Target, a NifU N-terminal domain-containing protein of the NIF FeS cluster assembly system, from the Parcubacteria group: MEDELYKEYILQTYRNPRNKYAIIDPDVIGKESNTLCGDEITIYAHVHNGVVTTMSFTGDGCAISQAASSLLTEYAKGKQLKEIQNMTHKDIEQLLGISLSMVRARCALLPIHALRHAKKVAHNNTYVGN

Starting nanobody: EVQLVESGGGLVQPGGSLRLSCAASDYLSSFAAIGWYRQAPGKGREFVAAIDESGSPNYADSVKGRFTISRDNSKNTVYLQMNSLRAEDTAVYYCAALESVDTGRSYWGQGTQVTVSS

Predicted complex (target, then binder):
Amino acid sequence: MEDELYKEYILQTYRNPRNKYAIIDPDVIGKESNTLCGDEITIYAHVHNGVVTTMSFTGDGCAISQAASSLLTEYAKGKQLKEIQNMTHKDIEQLLGISLSMVRARCALLPIHALRHAKKVAHNNTYVGN
Amino acid sequence: EVQLVESGGGLVQPGGSLRLSCAASDYLSSFAAIGWYRQAPGKGREFVAAIDESGSPNYADSVKGRFTISRDNSKNTVYLQMNSLRAEDTAVYYCAALESVDTGRSYWGQGTQVTVSS
């Protein structure tokens, strides 16, 4: 019963993800793939003084990687970028509300790995009325 | 260097429609994403809609069901069909493109004004 309730929560998040879109002017962008199952996640962020103001993702993947990306990007708002980059397997399990096998943990950590390997993006200095 | 040129903005009554166009100087398929942002006076720039290299669209919640993004690869042009316009849609609309996820470089148009008022 509880395991099936958590599975349904993950599937609902997968079907209606939050923050699934490209940020075209990111401050930080990173990509990671899991070639074993064909998952690929790109994480985008706006960051101000080390704090995440917006985070989003794109990519295709299993329900676990998509749900983890949706929940992580929502959780990250208002947090230090380094705090998100330092999240562990246990932190992701808490976010998803389930314990993960080794294989599923790899899928769930995909957005964290993308963010750890992310780079800062230099912006053109063009005024656009911000 | 990529150039993006918007057109189709204007003054329209509430409930009306406009179609914005963005002509790109490079193939649309070469961008990781291309789409539209908007900025109302005194506010930050806000995501509206984007289409990725596979053609999959994505929309801000505030415009879902009213706006449709599409592309014509033969003309290197992206469109934003805006229906059921409201006063809150009043803004400068910018076309923007993300070159690639590897570079993260973005290109921006000059913007086109959309004004929704009686």

The site comprised a target loop around Ile24 and neighbouring strands. Binder Tyr37, Ala96, Leu98 and Ser106 surrounded target Ile24, binder Phe47 and Asn58 met target Tyr21, and binder Val101 lay against target Ile29, Lys31 and Thr42. Numbering runs sequentially along each chain, without an antibody scheme. All structures and outcomes came from computation, not from experiment. Each candidate was built on the best design so far, called the template.

## Candidate 1

Binder alanine 96 was changed to leucine, alanine 97 to methionine and aspartate 102 to tryptophan. Ala96 had rested on target Ile24, Ala97 had grazed it, and Asp102 had made a backbone hydrogen bond to target Lys119. The candidate was far inferior by the score. No reliable pose emerged, perhaps because the larger side chains did not fit.

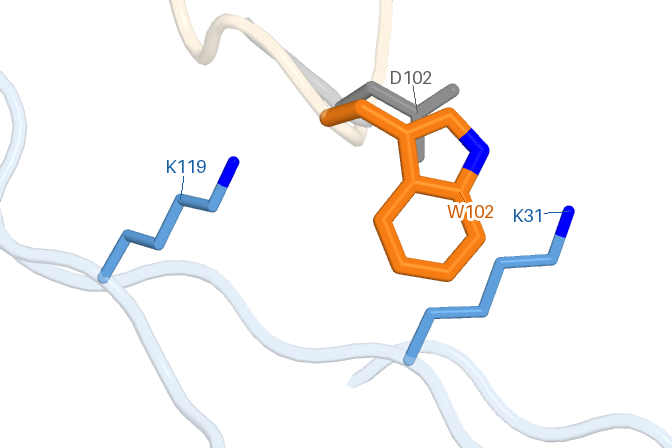
Aspartate 102 to tryptophan near target Lys31 and Lys119, with the old side chain gray, the new one orange and target residues blue. Dashes in these pictures mark polar contacts in a single prediction; only those that persist from model to model count as bonds in the text.

## Candidate 2

Binder alanine 32 went to glutamine in CDR1, and serine 54 to glycine in CDR2. Neither had touched the target consistently. The pair was predicted to strengthen binding greatly and became the template. In a shifted pose, Gln32 packed against and hydrogen-bonded to target Tyr44, which binder Leu98 now also reached. Gly54 made no steady contact, so glutamine's longer, polar side chain was the likelier contributor.

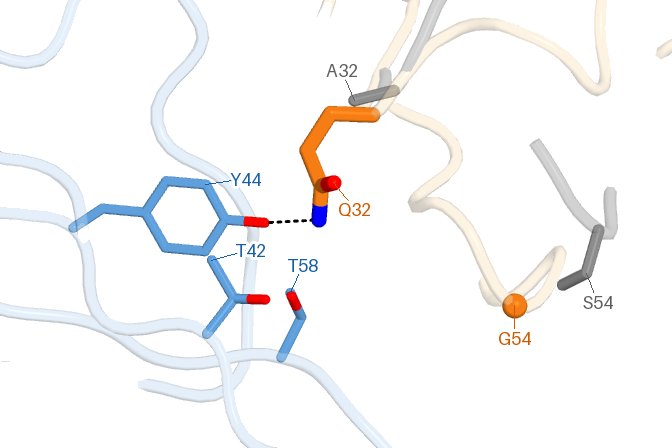
Alanine 32 to glutamine and serine 54 to glycine, with target Thr42, Tyr44 and Thr58.

## Candidate 3

In CDR3, glycine 104 was changed to tyrosine and serine 106 to threonine. Gly104 had only brushed target Ile29, Val121 and Asn125, while Ser106 had leaned on target Ile24. The result was superior by the score and was carried forward.

The pose moved, and Tyr104 lay against target Ile29, Lys119 and Val121. Thr106 contacted target Ile24 and Asp25 and hydrogen-bonded to the Ile24 backbone. Both new residues paired backbone to backbone with target Ala122. Together they probably tied the two target loops to CDR3.

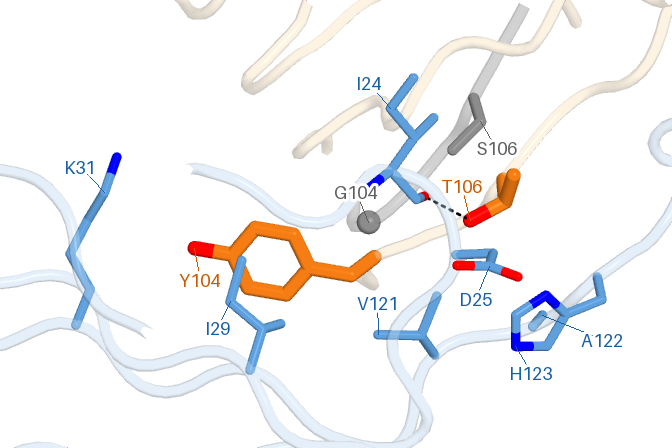
Serine 106 to threonine and glycine 104 to tyrosine, with target Ile24, Asp25, Ile29, Val121 and Ala122.

## Candidate 4

Binder alanine 33, which had grazed target Ala22 and Ile24, went to leucine, and threonine 106, which had bridged the loops, returned to serine. This was predicted to weaken binding sharply. Leu33 reached target Ala22, Ile24 and Tyr44, but binder Gln32 lost its Tyr44 packing and a recently gained hydrogen bond to target Lys31. Ser106 let go of Ile24. Crowding by leucine or the missing threonine methyl could have been responsible.

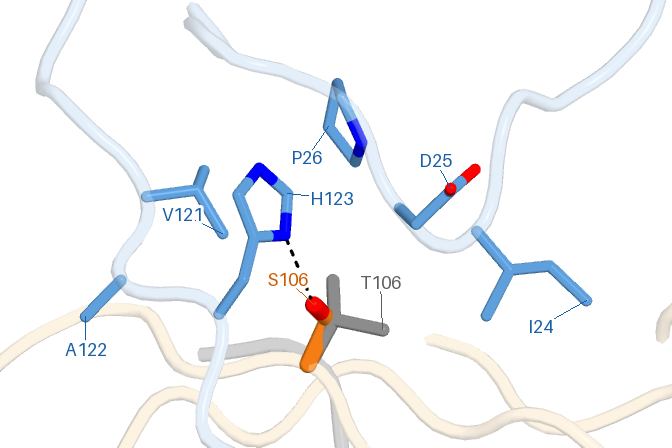
Threonine 106 to serine, with target Ile24, Asp25, Ala122 and His123.

## Candidate 5

Glutamate 99 was changed to aspartate and valine 101 to threonine. Neither CDR3 residue had a steady target contact in the template. The candidate was about level by the score, and the template stayed. The replacements made no lasting contact either, which probably explained the tolerance.

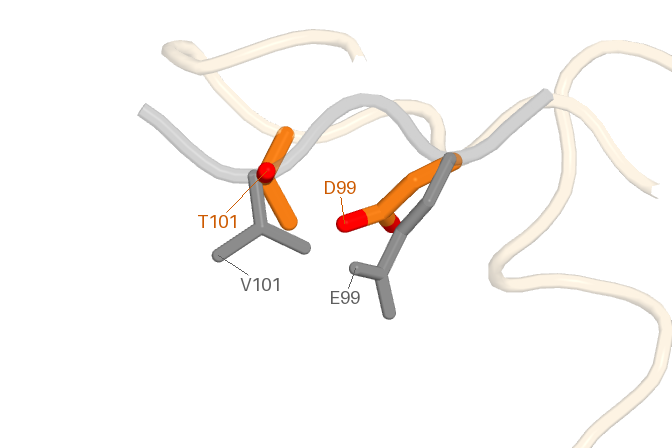
Glutamate 99 to aspartate and valine 101 to threonine, with no target residue near enough to draw.

## Candidate 6

Binder arginine 105, which had rested on target Ala122, went to methionine, and threonine 106, which had held target Ile24 and Asp25, to alanine. The candidate was far inferior by the score. Both replacements touched target His123, and Ala106 made backbone bonds to target Ala122 and Asn124, but its hold on Ile24 and Asp25 was gone. Backbone pairing apparently could not replace threonine's side chain.

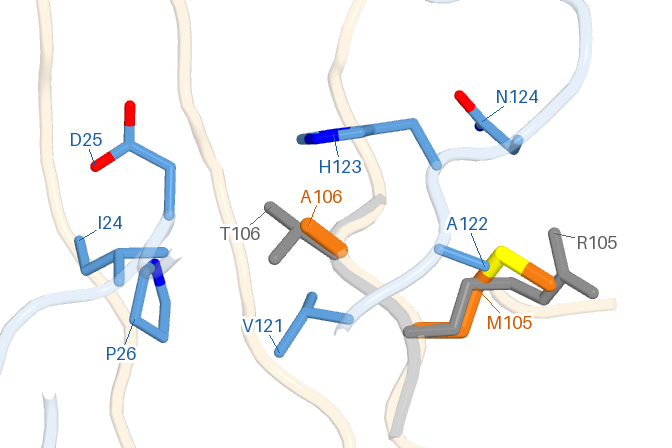
Threonine 106 to alanine and arginine 105 to methionine, with target Ile24, Asp25, Ala122, His123 and Asn124.

## Candidate 7

Binder glutamine 32 was changed to phenylalanine and tyrosine 104 to lysine. Gln32 had hydrogen-bonded to target Lys31 and Tyr44, and Tyr104 had covered target Ile29, Lys119 and Val121. The substitutions were predicted to weaken binding. Phe32 met target Ile29, Lys31 and Thr42 without hydrogen bonds, while Lys104 kept only its backbone bond to target Ala122. Either loss may have mattered.

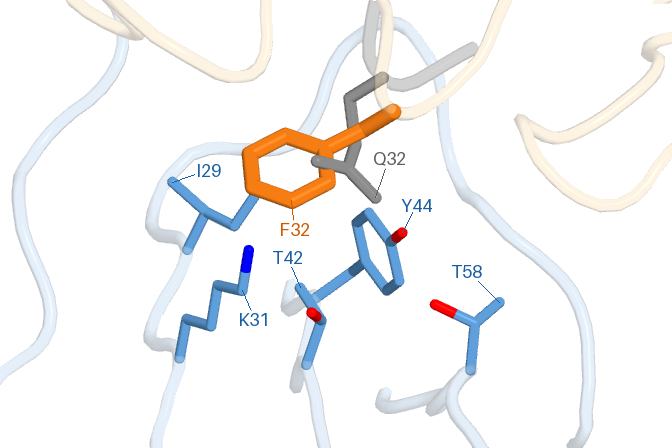
Glutamine 32 to phenylalanine, with target Ile29, Lys31, Thr42 and Tyr44.

## Candidate 8

Binder glycine 35 went to alanine and aspartate 102 to glutamine. They had lightly touched target Ile24 and Lys119, respectively. By the score, this candidate was much inferior. Ala35 pressed on Ile24 and the pose shifted. Despite new contacts elsewhere, binder Tyr37 lost target Asp25 and binder Ala50 lost Ile24. The added methyl may have displaced the target loop.

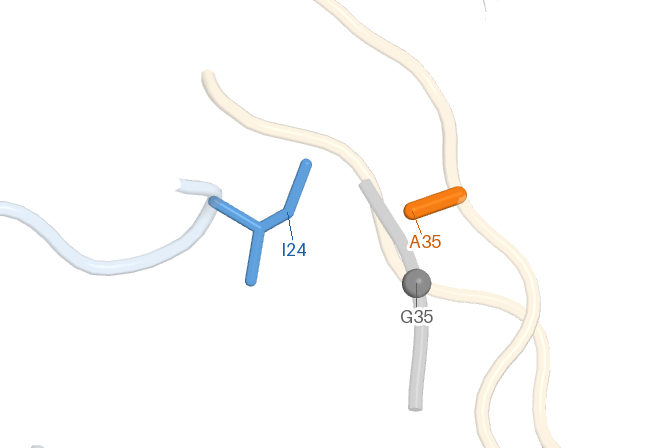
Glycine 35 to alanine, with target Ile24.

## Candidate 9

Binder isoleucine 34 was changed to methionine, serine 56 to asparagine and glutamate 99 to aspartate. Ile34 had skimmed target Ile24, and the others had no steady contact. The set was predicted to strengthen binding and became the template.

The substituted residues gained no contacts, so the cause was unclear. An indirect adjustment was plausible: binder Ser100 now touched target Ile29 and hydrogen-bonded to target Lys31, and binder Leu98 took over target Val121 from Tyr104.

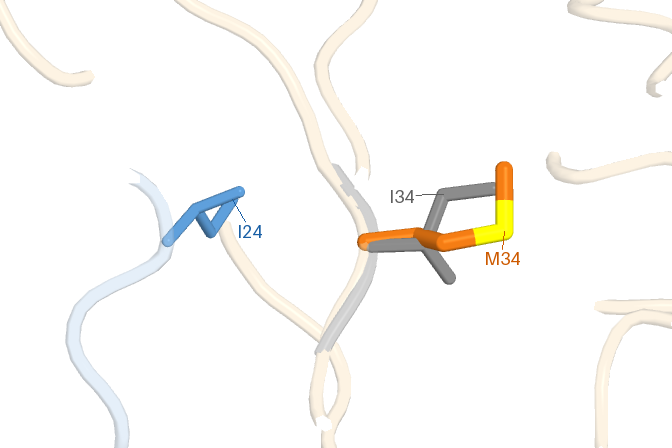
Isoleucine 34 to methionine, with target Ile24.

## Candidate 10

Binder alanine 33 went to glycine and leucine 98 to tyrosine. Ala33 had brushed target Ala22 and Ile24, whereas Leu98 had nestled among target Ile24, Pro26, Tyr44 and Val121. The result was far inferior by the score and gave no dependable pose. Tyrosine may have been too large and polar for that hydrophobic cluster, although glycine could also have loosened CDR1.

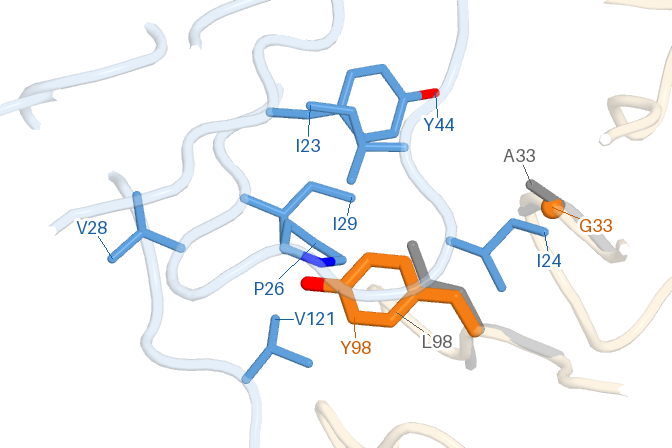
Leucine 98 to tyrosine and alanine 33 to glycine, laid onto the template's pose, with target Ile24, Pro26, Tyr44 and Val121.

## Candidate 11

In CDR3, alanine 96 was changed to glycine, alanine 97 to asparagine and tyrosine 107 to lysine. The alanines had scarcely reached target Ile24, and Tyr107 had lain against target Asn124. Binding was predicted to weaken greatly. The binder could not be placed reliably, so disruption of the CDR3 base remained only a guess.

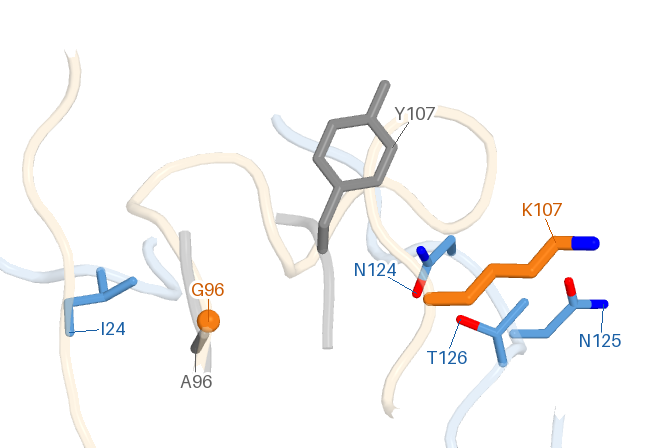
Tyrosine 107 to lysine and alanine 96 to glycine, laid onto the template's pose, with target Ile24, Asn124, Asn125 and Thr126.

## Candidate 12

Binder glutamine 32, the partner of target Lys31 and Tyr44, went to tryptophan, and threonine 106, which had linked target Ile24 and Asp25 with Ala122 and Asn124, to glutamine. The pair was far inferior by the score. Trp32 touched target Thr42 and Tyr44 without hydrogen bonding. Gln106 bonded to target His123 but lost Ile24 and the backbone pairing, and binder Ser100 lost its contacts. Extra bulk seemed a poor exchange for the hydrogen bonds.

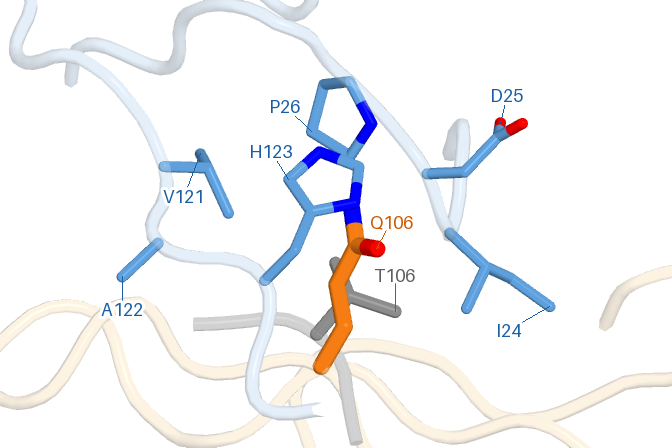
Threonine 106 to glutamine, with target Ile24, Asp25, Val121 and His123.

## Candidate 13

Binder glycine 35 was changed to serine, and tyrosines 104 and 107 to histidine. Gly35 had grazed target Ile24, Tyr104 had engaged target Ile29, Lys119 and Ala122, and Tyr107 had met target Asn124. These substitutions were predicted to weaken binding severely. No trustworthy pose was found, leaving crowding at 35 and reduced aromatic packing as possible causes.

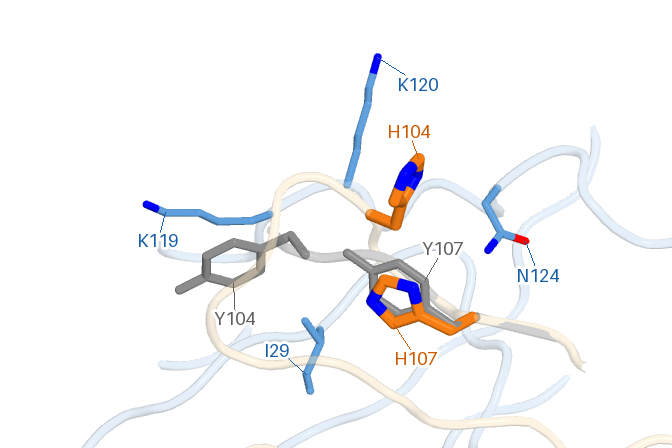
Tyrosines 104 and 107 to histidine, laid onto the template's pose, with target Ile29, Lys119, Lys120 and Asn124.

## Candidate 14

Binder valine 101, marginally touching target Lys31, went to glutamine, and threonine 106, spanning the two target loops, to asparagine. The candidate was inferior by the score. Gln101 made no steady contact. Asn106 preserved threonine's hydrogen bonds but not its packing on target Ile24, and binder Ser100 and Trp108 lost contacts. This suggested that threonine's methyl mattered alongside its hydroxyl.

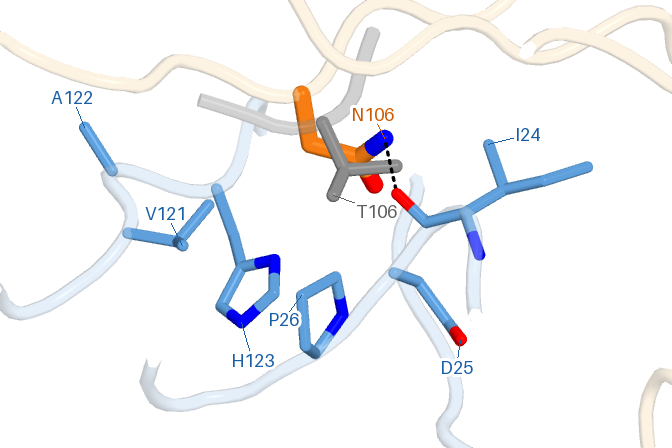
Threonine 106 to asparagine, with target Ile24, Asp25 and Ala122.

## Candidate 15

Binder leucine 98 was changed to glutamate, arginine 105 to asparagine and tyrosine 107 to methionine. They had contacted the target's hydrophobic cluster, Ala122 and Asn124, respectively. The combination was predicted to weaken binding greatly and yielded no reliable pose. Placing a charge in the cluster was a likely cost, though not an isolated one.

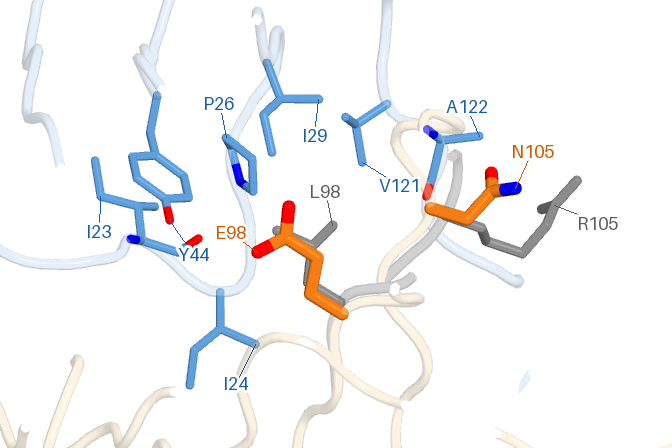
Leucine 98 to glutamate and arginine 105 to asparagine, laid onto the template's pose, with target Ile24, Pro26, Tyr44, Val121 and Ala122.

## What the predictions favored

Candidate 9 was the best design, far superior to the start by the score, with a confidently predicted interface. It carried Gln32, Met34, Gly54, Asn56, Asp99, Tyr104 and Thr106.

Final sequence: EVQLVESGGGLVQPGGSLRLSCAASDYLSSFQAMGWYRQAPGKGREFVAAIDEGGNPNYADSVKGRFTISRDNSKNTVYLQMNSLRAEDTAVYYCAALDSVDTYRTYWGQGTQVTVSS

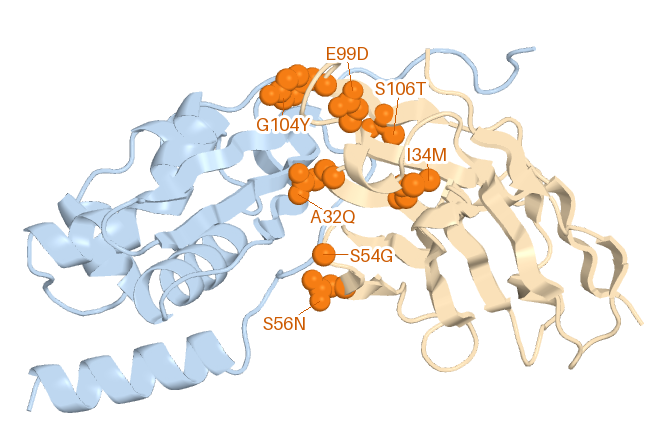
The final complex, with the target pale blue, the binder pale orange and side chains that differ from the start as orange spheres.

The predictions favored a close fit around target Ile24. Binder position 98 suited an aliphatic leucine against target Ile24, Pro26, Tyr44 and Val121. Position 106 suited threonine, which both packed against and hydrogen-bonded to Ile24 while its backbone paired with target Ala122 and Asn124. Binder Tyr37, Ala50, Asn58 and Trp108 supported the Ile24 loop.

Along the target strands, the favored side chains were polar: binder Gln32 for Lys31 and Tyr44, and binder Ser100 for Lys31. Binder tyrosines 104 and 107 supplied broad packing surfaces, while positions 99 and 101 tolerated conservative change.

Substitutions always came in groups, so individual effects remained inferences. With that caveat, the predictions argued against added bulk at binder positions 33, 35, 96 and 97, aromatics at 32, tyrosine or glutamate at 98, and replacing Tyr104, Thr106 or Tyr107.